# A nanobody against an immunity protein from Alteromonadales

The target was the Immunity protein 35 domain-containing protein from Alteromonadales: MKINAERAFKILGDELDKLSKESGCELGVIYEDTIQTKDGWIFFYNSSEFLITGDPMDSLAGNGPVFISREGDVKVLDSGRDWEEQL

The starting nanobody, numbered sequentially along its chain: QVQLVESGGGLVQPGGSLRLSCVASGFSSDPYLMNWFRQAPGKEREFVAGVDTEDDSGYYADSVKGRFTVSRDDAKNTVYLQMNSLKPEDTGVYYCKRNGGDPSDRLWGQGTQVTVSS

Modelled complex:
């Protein structure tokens, strides 16, 4: 069964909680950069603090985007390569 | 040519309602997200609400849940943002943003001003 964006955002929330534990900071979605493709969605994120302040000192490194497929499968992408190359 | 045009903004008293429209032209029929953002003076632009055009399901920022509703009229290529129970904090320029799979399907509208003041 294919999912919609509302469900994809809920799945993303669970993934960001996991990544938050690994990075030690609260994470938020960069909604302006969310991409819908025929195969699913590409979600970009950063620390919640950076999203509030805009201060480069709060910005994460190594925070590659998250792909969620139309089937609900999650793939955390590498920040060092274009996301198109990883799908 | 591709365009997004917002309309429906204005001055309204607290507790009032407005309906914003985002009219799209020149785009394909492929599925896309249409997101609404707002920017108050001196603040960063923030997400408000969005709709998945494949099934018209909506998703919302916590600050507007229960007060704002997204909807779509496919025949008019229009996405609506119904804003009820408006508060002064809702004041700002409201933008729609289309996020499709092709870079040419990703663009901002020009914005419409909403002012909530007694």
């Amino acid at each position: 069964m294919k999912i919609n964006a509302e469900r994809a955002f809920k799945i993303l929330g669970d993934e960001l909680d996991k990544l938050s534990k690994e990075s030690g900071c609260e994470l938020g979605v960069i909604y302006e950069d969310t991409i819908q493709t025929k195969d699913g969605w590409i979600f970009f994120y950063n620390s919640s603090e950076f999203l509030i302040t805009g201060d480069p000192m709060d910005s994460l490194a190594g925070n590659g985007p998250v792909f969620i497929s139309r089937e609900g499968d999650v793939k955390v992408l590498d920040s060092g390569r274009d996301w198109e190359e990883q799908l | 040519q591709v365009q997004l045009v917002e309309s429906g903004g204005g001055l309204v008293q607290p507790g009032g309602s407005l309906r914003l429209s985002c009219v799209a032209s020149g785009f394909s029929s492929d599925p896309y997200l249409m997101n609404w953002f707002r920017q108050a003076p001196g603040k960063e632009r923030e997400f408000v609400a969005g709709v998945d055009t494949e099934d018209d399901s909506g998703y919302y920022a916590d600050s507007v849940k229960g007060r704002f509703t997204v909807s779509r009229d496919d025949a008019k290529n229009t996405v609506y943002l119904q804003m009820n129970s408006l508060k002064p904090e809702d004041t700002g320029v409201y933008y729609c943003k289309r996020n499709g799979g092709d870079p040419s399907d990703r663009l901002w509208g020009q914005g419409t001003q909403v002012t909530v003041s007694s």

Every structure and binding outcome here was computed, not measured.

## The three binding loops

We began with L to F at position 33 in CDR1 and R to K at position 106 in CDR3. The leucine had packed against target Q36 and W41, and the arginine against target I35. The predicted effect on binding was negative. F33 kept the packing but lost a backbone hydrogen bond to Q36, K106 made no steady contact, and CDR2 lost its bonds to target N4 and A5. Perhaps the larger ring shifted the binder.

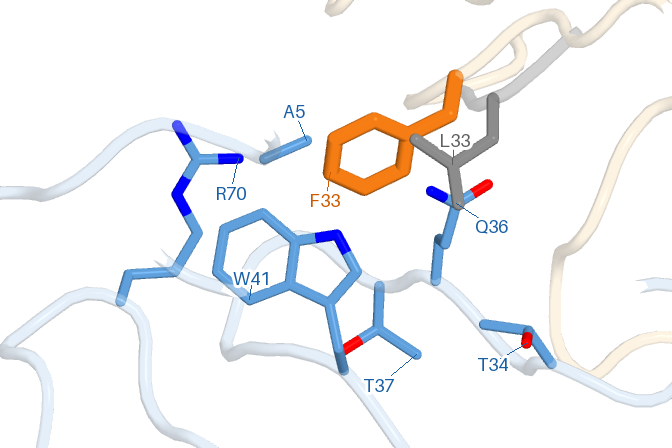
L to F at position 33 near target Q36 and W41, with the old side chain gray, the new one orange and target residues blue. In every panel, a dashed line is a polar contact in that particular model; the discussion ignores those that don't recur across predictions.

Next came Y to T at position 59 in CDR2 and G to S at position 100. The tyrosine had rested on target A5 and F9, while the glycine grazed target I35 and Q36. The takeaway: predicted binding deteriorated. T59 reached only F9, probably covering less of this hydrophobic helix surface.

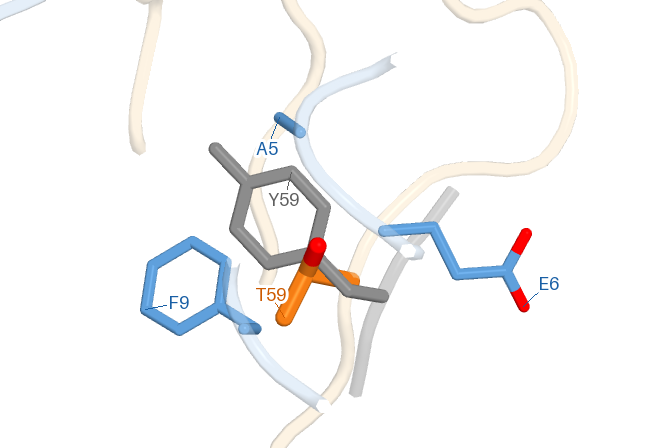
Y to T at position 59, with target A5, E6 and F9.

Step three combined S to H at position 57, G to D at position 58 and N to D at position 99. The serine had hydrogen-bonded to target N4, the glycine had brushed target E6, and the asparagine had bonded to target T34's backbone. Carrying these, the binder was predicted to interact far more weakly than the best design so far. No reliable pose emerged, though adding acids near target E6 and E32 plausibly caused repulsion.

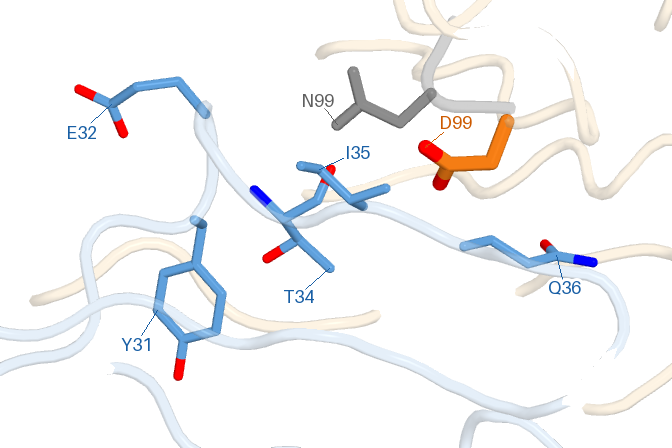
N to D at position 99, with target E32, T34 and Q36.

Then we had P to F at position 31, which had only skimmed target Q36 and R70, and L to S at position 33, the residue lying on target Q36 and W41. Basically, the pair pushed predicted binding downward. F31 found target T37 and K38, but S33 hardly reached Q36, and binder E54 lost its salt bridge to target R70. Serine was probably too small to replace leucine's packing.

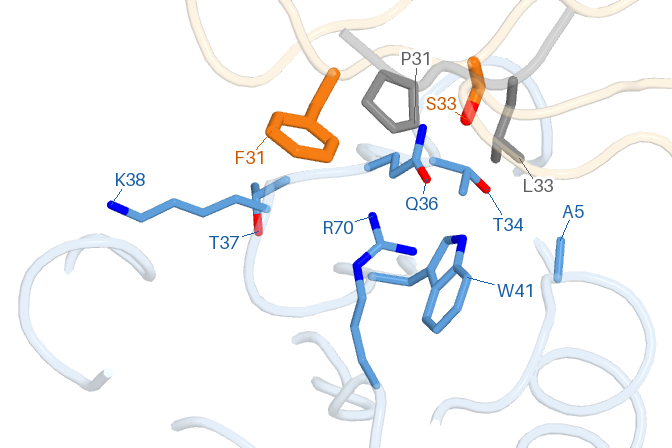
P to F at position 31 and L to S at position 33, with target Q36, T37, K38 and W41.

Step five paired D to L at position 52 with N to D at position 99. The original residues had hydrogen-bonded to the backbone of target A5 and T34, respectively. The computed verdict was an impaired binder. L52 leaned on target Q36, and both bonds disappeared. Unlike asparagine, a charged aspartate cannot donate a side-chain hydrogen bond, which may explain the loss at T34.

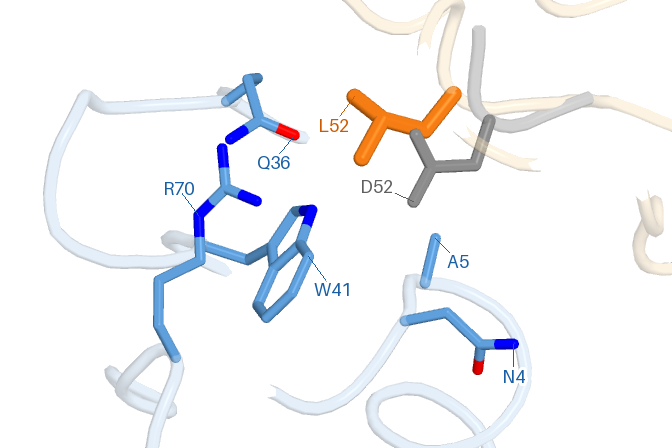
D to L at position 52, with target A5, Q36 and W41.

L to S at position 33, again removing the leucine from target Q36 and W41, then came with D to Q at position 55, which had bonded to target N4. With these, the binder likely ranked below the best design so far. Its placement was too uncertain to read contacts from.

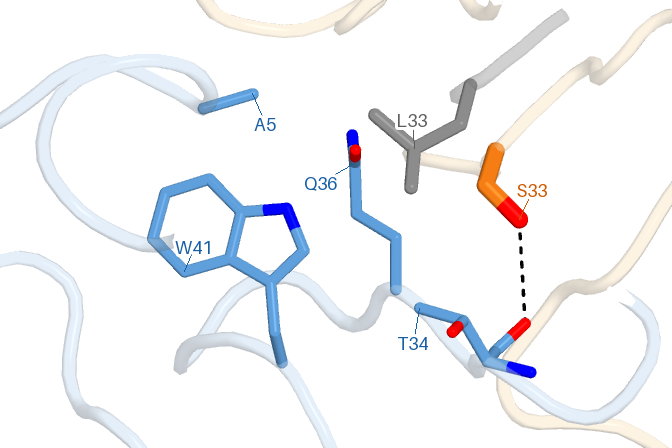
L to S at position 33, with target Q36 and W41.

## CDR3 and its neighbors along target residues 31 to 36

Step seven made N to G at position 99 and G to A at position 101, whose original residues had bonded to the backbone of target T34 and Q36, respectively. The predicted effect on binding was positive, and both substitutions were carried forward. Yet those bonds vanished, and A101 merely grazed target I35, Q36 and W83. The contacts did not explain the gain, though glycine may have let the loop settle differently.

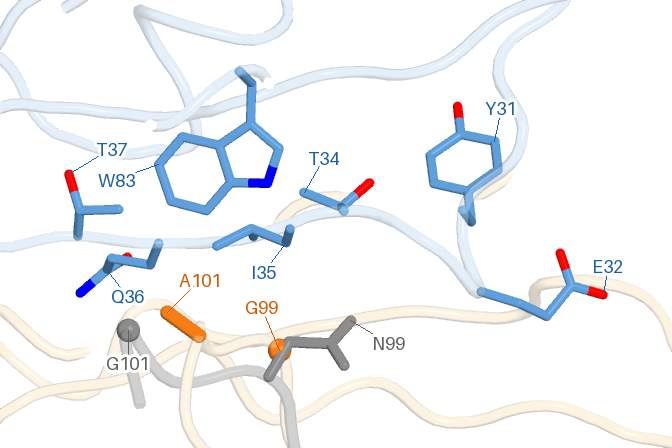
N to G at position 99 and G to A at position 101, with target T34, I35, Q36 and W83.

On that design came D to S at position 30, which had no steady target contact, and A to R at position 101, where alanine had touched the target only lightly. The takeaway: predicted binding improved, and both stayed. R101 packed against target D33 and F44 and formed a salt bridge with D33, while binder N35 gained a bond to target Y31's backbone. S30 remained out of contact, so arginine was the likelier contributor, its positive charge suiting this acidic stretch.

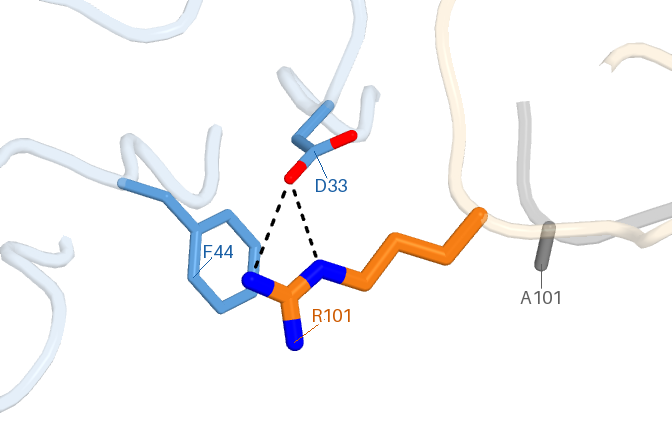
A to R at position 101, with target D33 and F44 and the old binder laid onto the new pose.

Step nine tried D to Y at position 52 and D to S at position 55. Binder D52 had by now been touching target A5 and bonding to Q36 and W41, while binder D55 brushed target N4. Carrying these, the binder was predicted to interact far more weakly than the best design so far, and it had no dependable pose. Tyrosine may have been too bulky here.

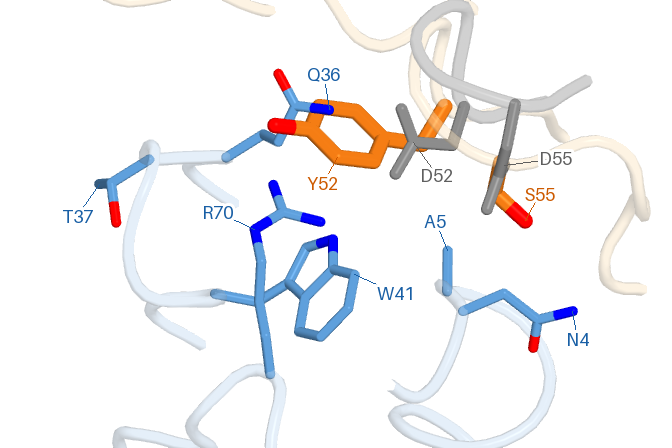
D to Y at position 52 and D to S at position 55, laid onto the earlier pose near target N4, A5, Q36 and W41.

Next were N to S at position 35, which had bonded to target Y31's backbone, and G to L at position 100, whose backbone had paired with that of target E32 and T34. Basically, they pushed predicted binding sharply downward. The structure was uncertain, but such close backbone pairing may have left no room for leucine, and serine may have fallen short of Y31.

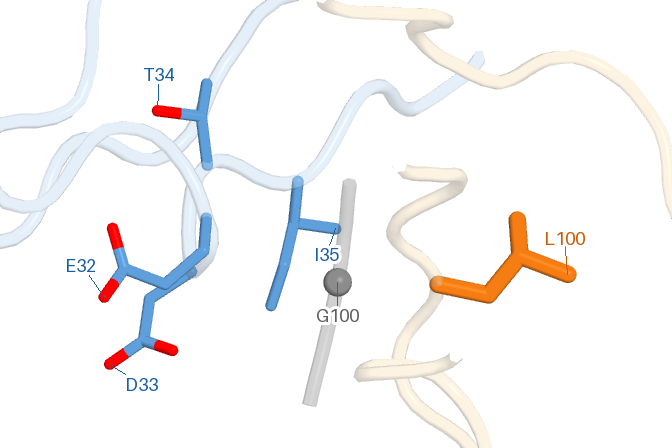
G to L at position 100, laid onto the earlier pose near target E32, D33 and T34.

Then came G to L at position 99, which had skimmed target E32 and T34, and R to L at position 101, the partner of target D33 and F44. The computed verdict was an impaired binder. L99 packed on T34, while L101 moved to target T37 and bonded backbone to backbone with Q36. These contacts apparently could not make up for the salt bridge.

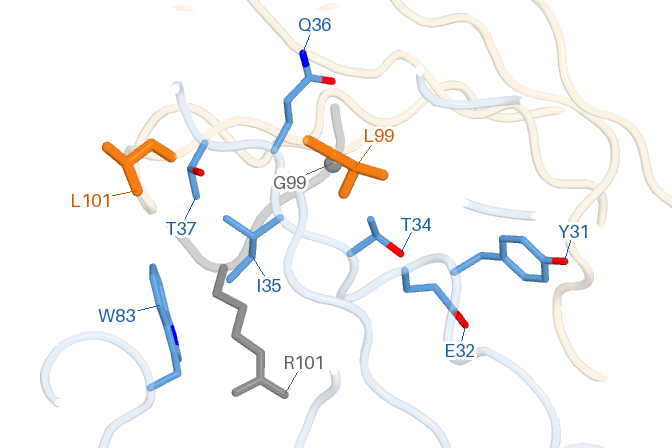
R to L at position 101 and G to L at position 99, with target T34, Q36 and T37 and the old binder laid onto the new pose.

Step twelve joined G to A at position 58, at the edge of target E6, with R to W at position 101, again replacing the partner of target D33. With these, the binder likely ranked far below the best design so far. W101 lay against target T37, W83 and L87, but the salt bridge and the backbone bonds made by binder N35 and G100 were gone. The ring seemed to draw the loop out of register.

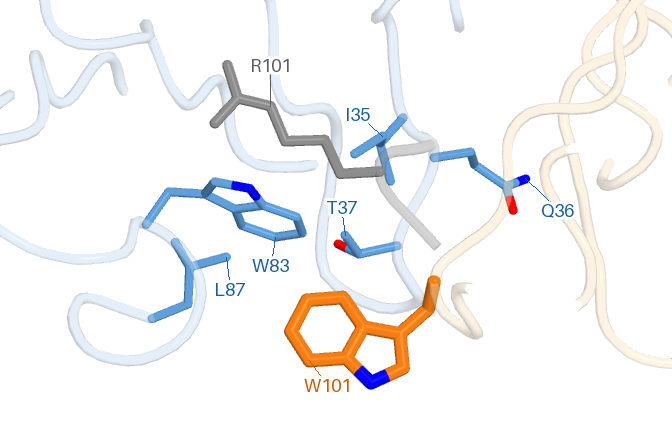
R to W at position 101, with target T37, W83 and L87 and the old binder laid onto the new pose.

G to A at position 58 returned, with R to E at position 98 and S to G at position 104. Binder G58 had grazed target E6, R98 had grazed target E32, and S104 had no steady contact. The predicted effect on binding was strongly negative. Binder R101, though unchanged, lost target D33. Reversing a charge near acidic E32 may have displaced the loop.

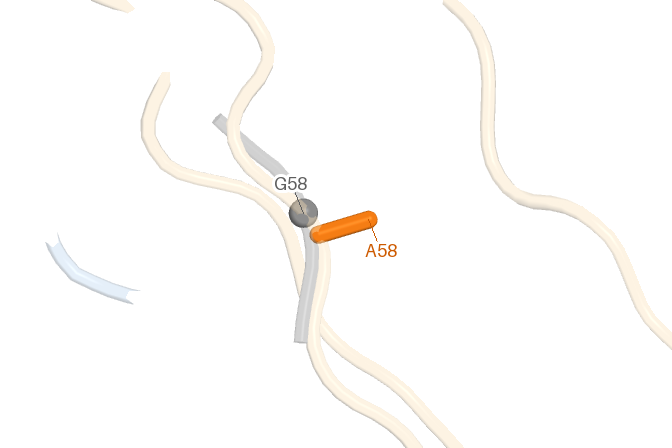
G to A at position 58, with no target residue close enough to be drawn.

## CDR2 and its neighbors around the first helix and W41

Step fourteen combined M to I at position 34, D to A at position 52 and G to A at position 58. The methionine had no steady contact, the aspartate had met target A5, Q36 and W41, and the glycine had brushed target E6. The takeaway: predicted binding improved, and all three were kept. A52 gave up the hydrogen bonds, but binder E54 regained target R70 and binder R101 added packing on target I35. Removing a partly buried charge may have helped, although no substitution was tested alone.

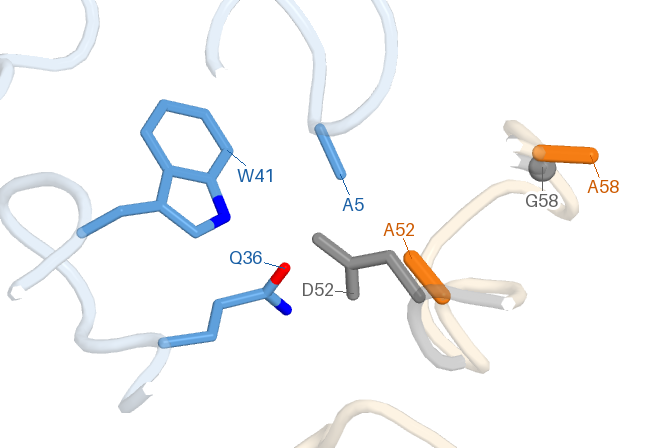
D to A at position 52 and G to A at position 58, with target A5, Q36 and W41.

We then had E to M at position 54, D to F at position 55 and G to E at position 100. The original residues had, respectively, bridged to target R70, skimmed target N4, and paired with the backbone of target E32 and T34. Carrying these, the binder was predicted to interact far more weakly than the best design so far. It adopted a different pose, with M54 on target Y31 and T34 and F55 on target A5, A8, F9 and W41. That hydrophobic packing apparently did not replace the polar anchors.

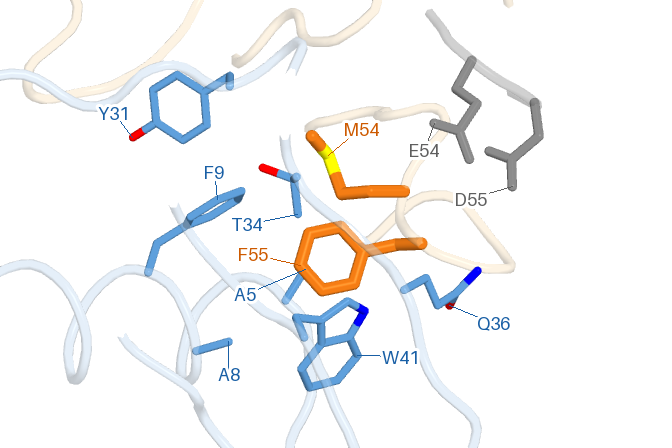
E to M at position 54 and D to F at position 55, with target A5, F9, Y31 and W41 and the old binder laid onto the new pose.

Step sixteen brought L to F at position 33, where leucine now lay on target T34 and Q36, and S to T at position 57, which had rested on target N4. Basically, they pushed predicted binding downward. F33 reached further, adding target F9, I35, W41 and F43, and T57 shifted to target A5 and E6. Binder Y59, however, lost A5, so the extra contacts may have cost the neighbors their fit.

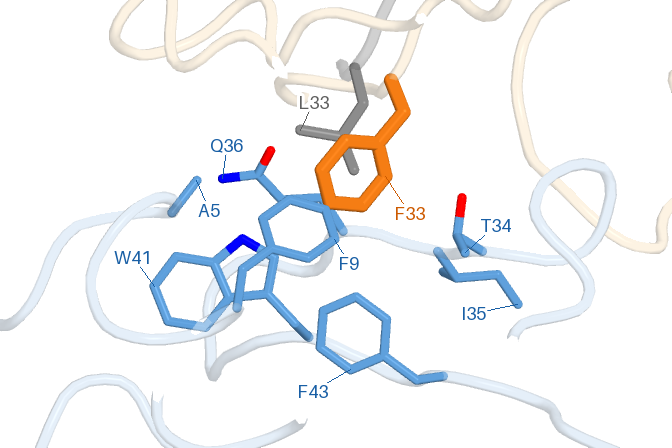
L to F at position 33, with target F9, I35, W41 and F43.

## Positions 59 and 101

Next came Y to A at position 59, which had covered target A5 and F9, and R to L at position 101, which had engaged target D33, I35 and F44. The computed verdict was a severely impaired binder. No pose could be trusted, plausibly because two separate anchors went at once.

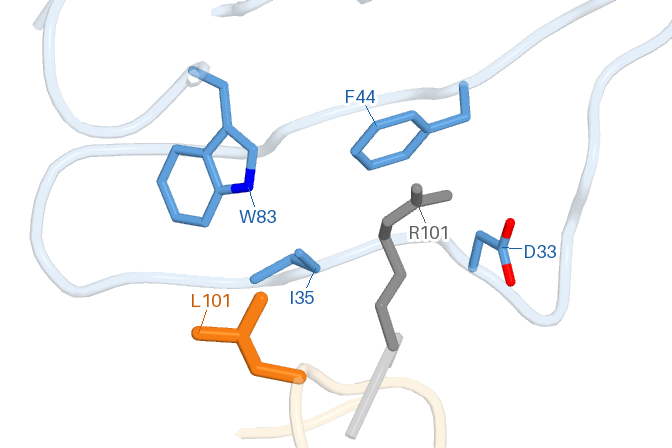
R to L at position 101, laid onto the earlier pose near target D33, I35 and F44.

Step eighteen made Y to H at position 59, G to S at position 99 and R to Y at position 101. The tyrosine and arginine had held those same sites, and the glycine had grazed target E32 and T34. With these, the binder likely ranked far below the best design so far. H59 kept only target F9, S99 bonded to T34's backbone, and Y101 moved to target T37 and W83. As with tryptophan, the salt bridge and the bonds of binder N35 and G100 were lost, suggesting the same slip of the loop.

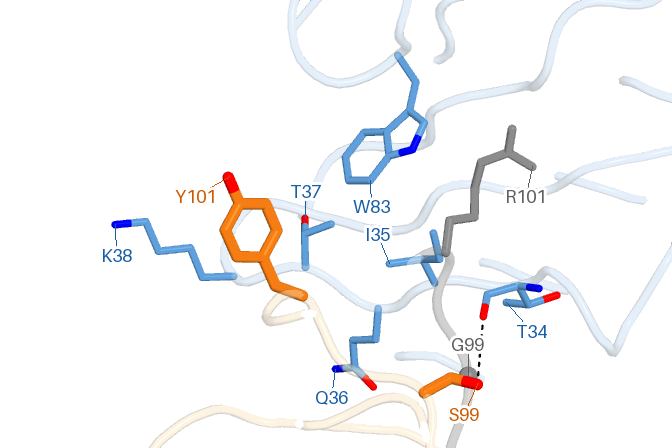
R to Y at position 101 and G to S at position 99, with target T34, T37 and W83 and the old binder laid onto the new pose.

## What the target wanted from a binder

The best design overall came from step fourteen and was predicted to bind far better than the start, with a confidently modelled interface. It carried S30, I34, A52, A58, G99 and R101: QVQLVESGGGLVQPGGSLRLSCVASGFSSSPYLINWFRQAPGKEREFVAGVATEDDSAYYADSVKGRFTVSRDDAKNTVYLQMNSLKPEDTGVYYCKRGGRDPSDRLWGQGTQVTVSS

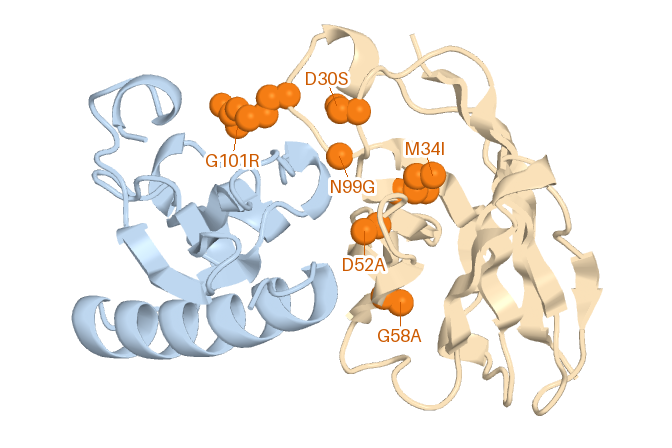
The final complex, with the target pale blue, the binder pale orange and side chains that differ from the start as orange spheres.

Most substitutions came in groups, so the lessons for single positions were inferences. Above all, the predictions favored a CDR3 fitted closely to the target's acidic stretch. That meant arginine at 101 to pair with target D33 and pack on I35 and F44, and glycines at 99 and 100, the latter bonding to the backbone of target E32 and T34.

Around that loop, they favored binder N35 to hydrogen-bond with target Y31, a medium-sized leucine at 33 against target T34 and Q36, and tyrosine at 59 over target A5 and F9. In CDR2 they also favored a small residue at 52, serine at 57 beside target N4, and glutamate at 54 facing target R70. The framework completed the modelled interface, with binder F37 and F47 on target Y31 and binder E44 against target I52.

The predictions went against variants with new acids in CDR3, bulky residues at 52 or 100, smaller residues at 59, or hydrophobic replacements for R101, even when those made new contacts of their own.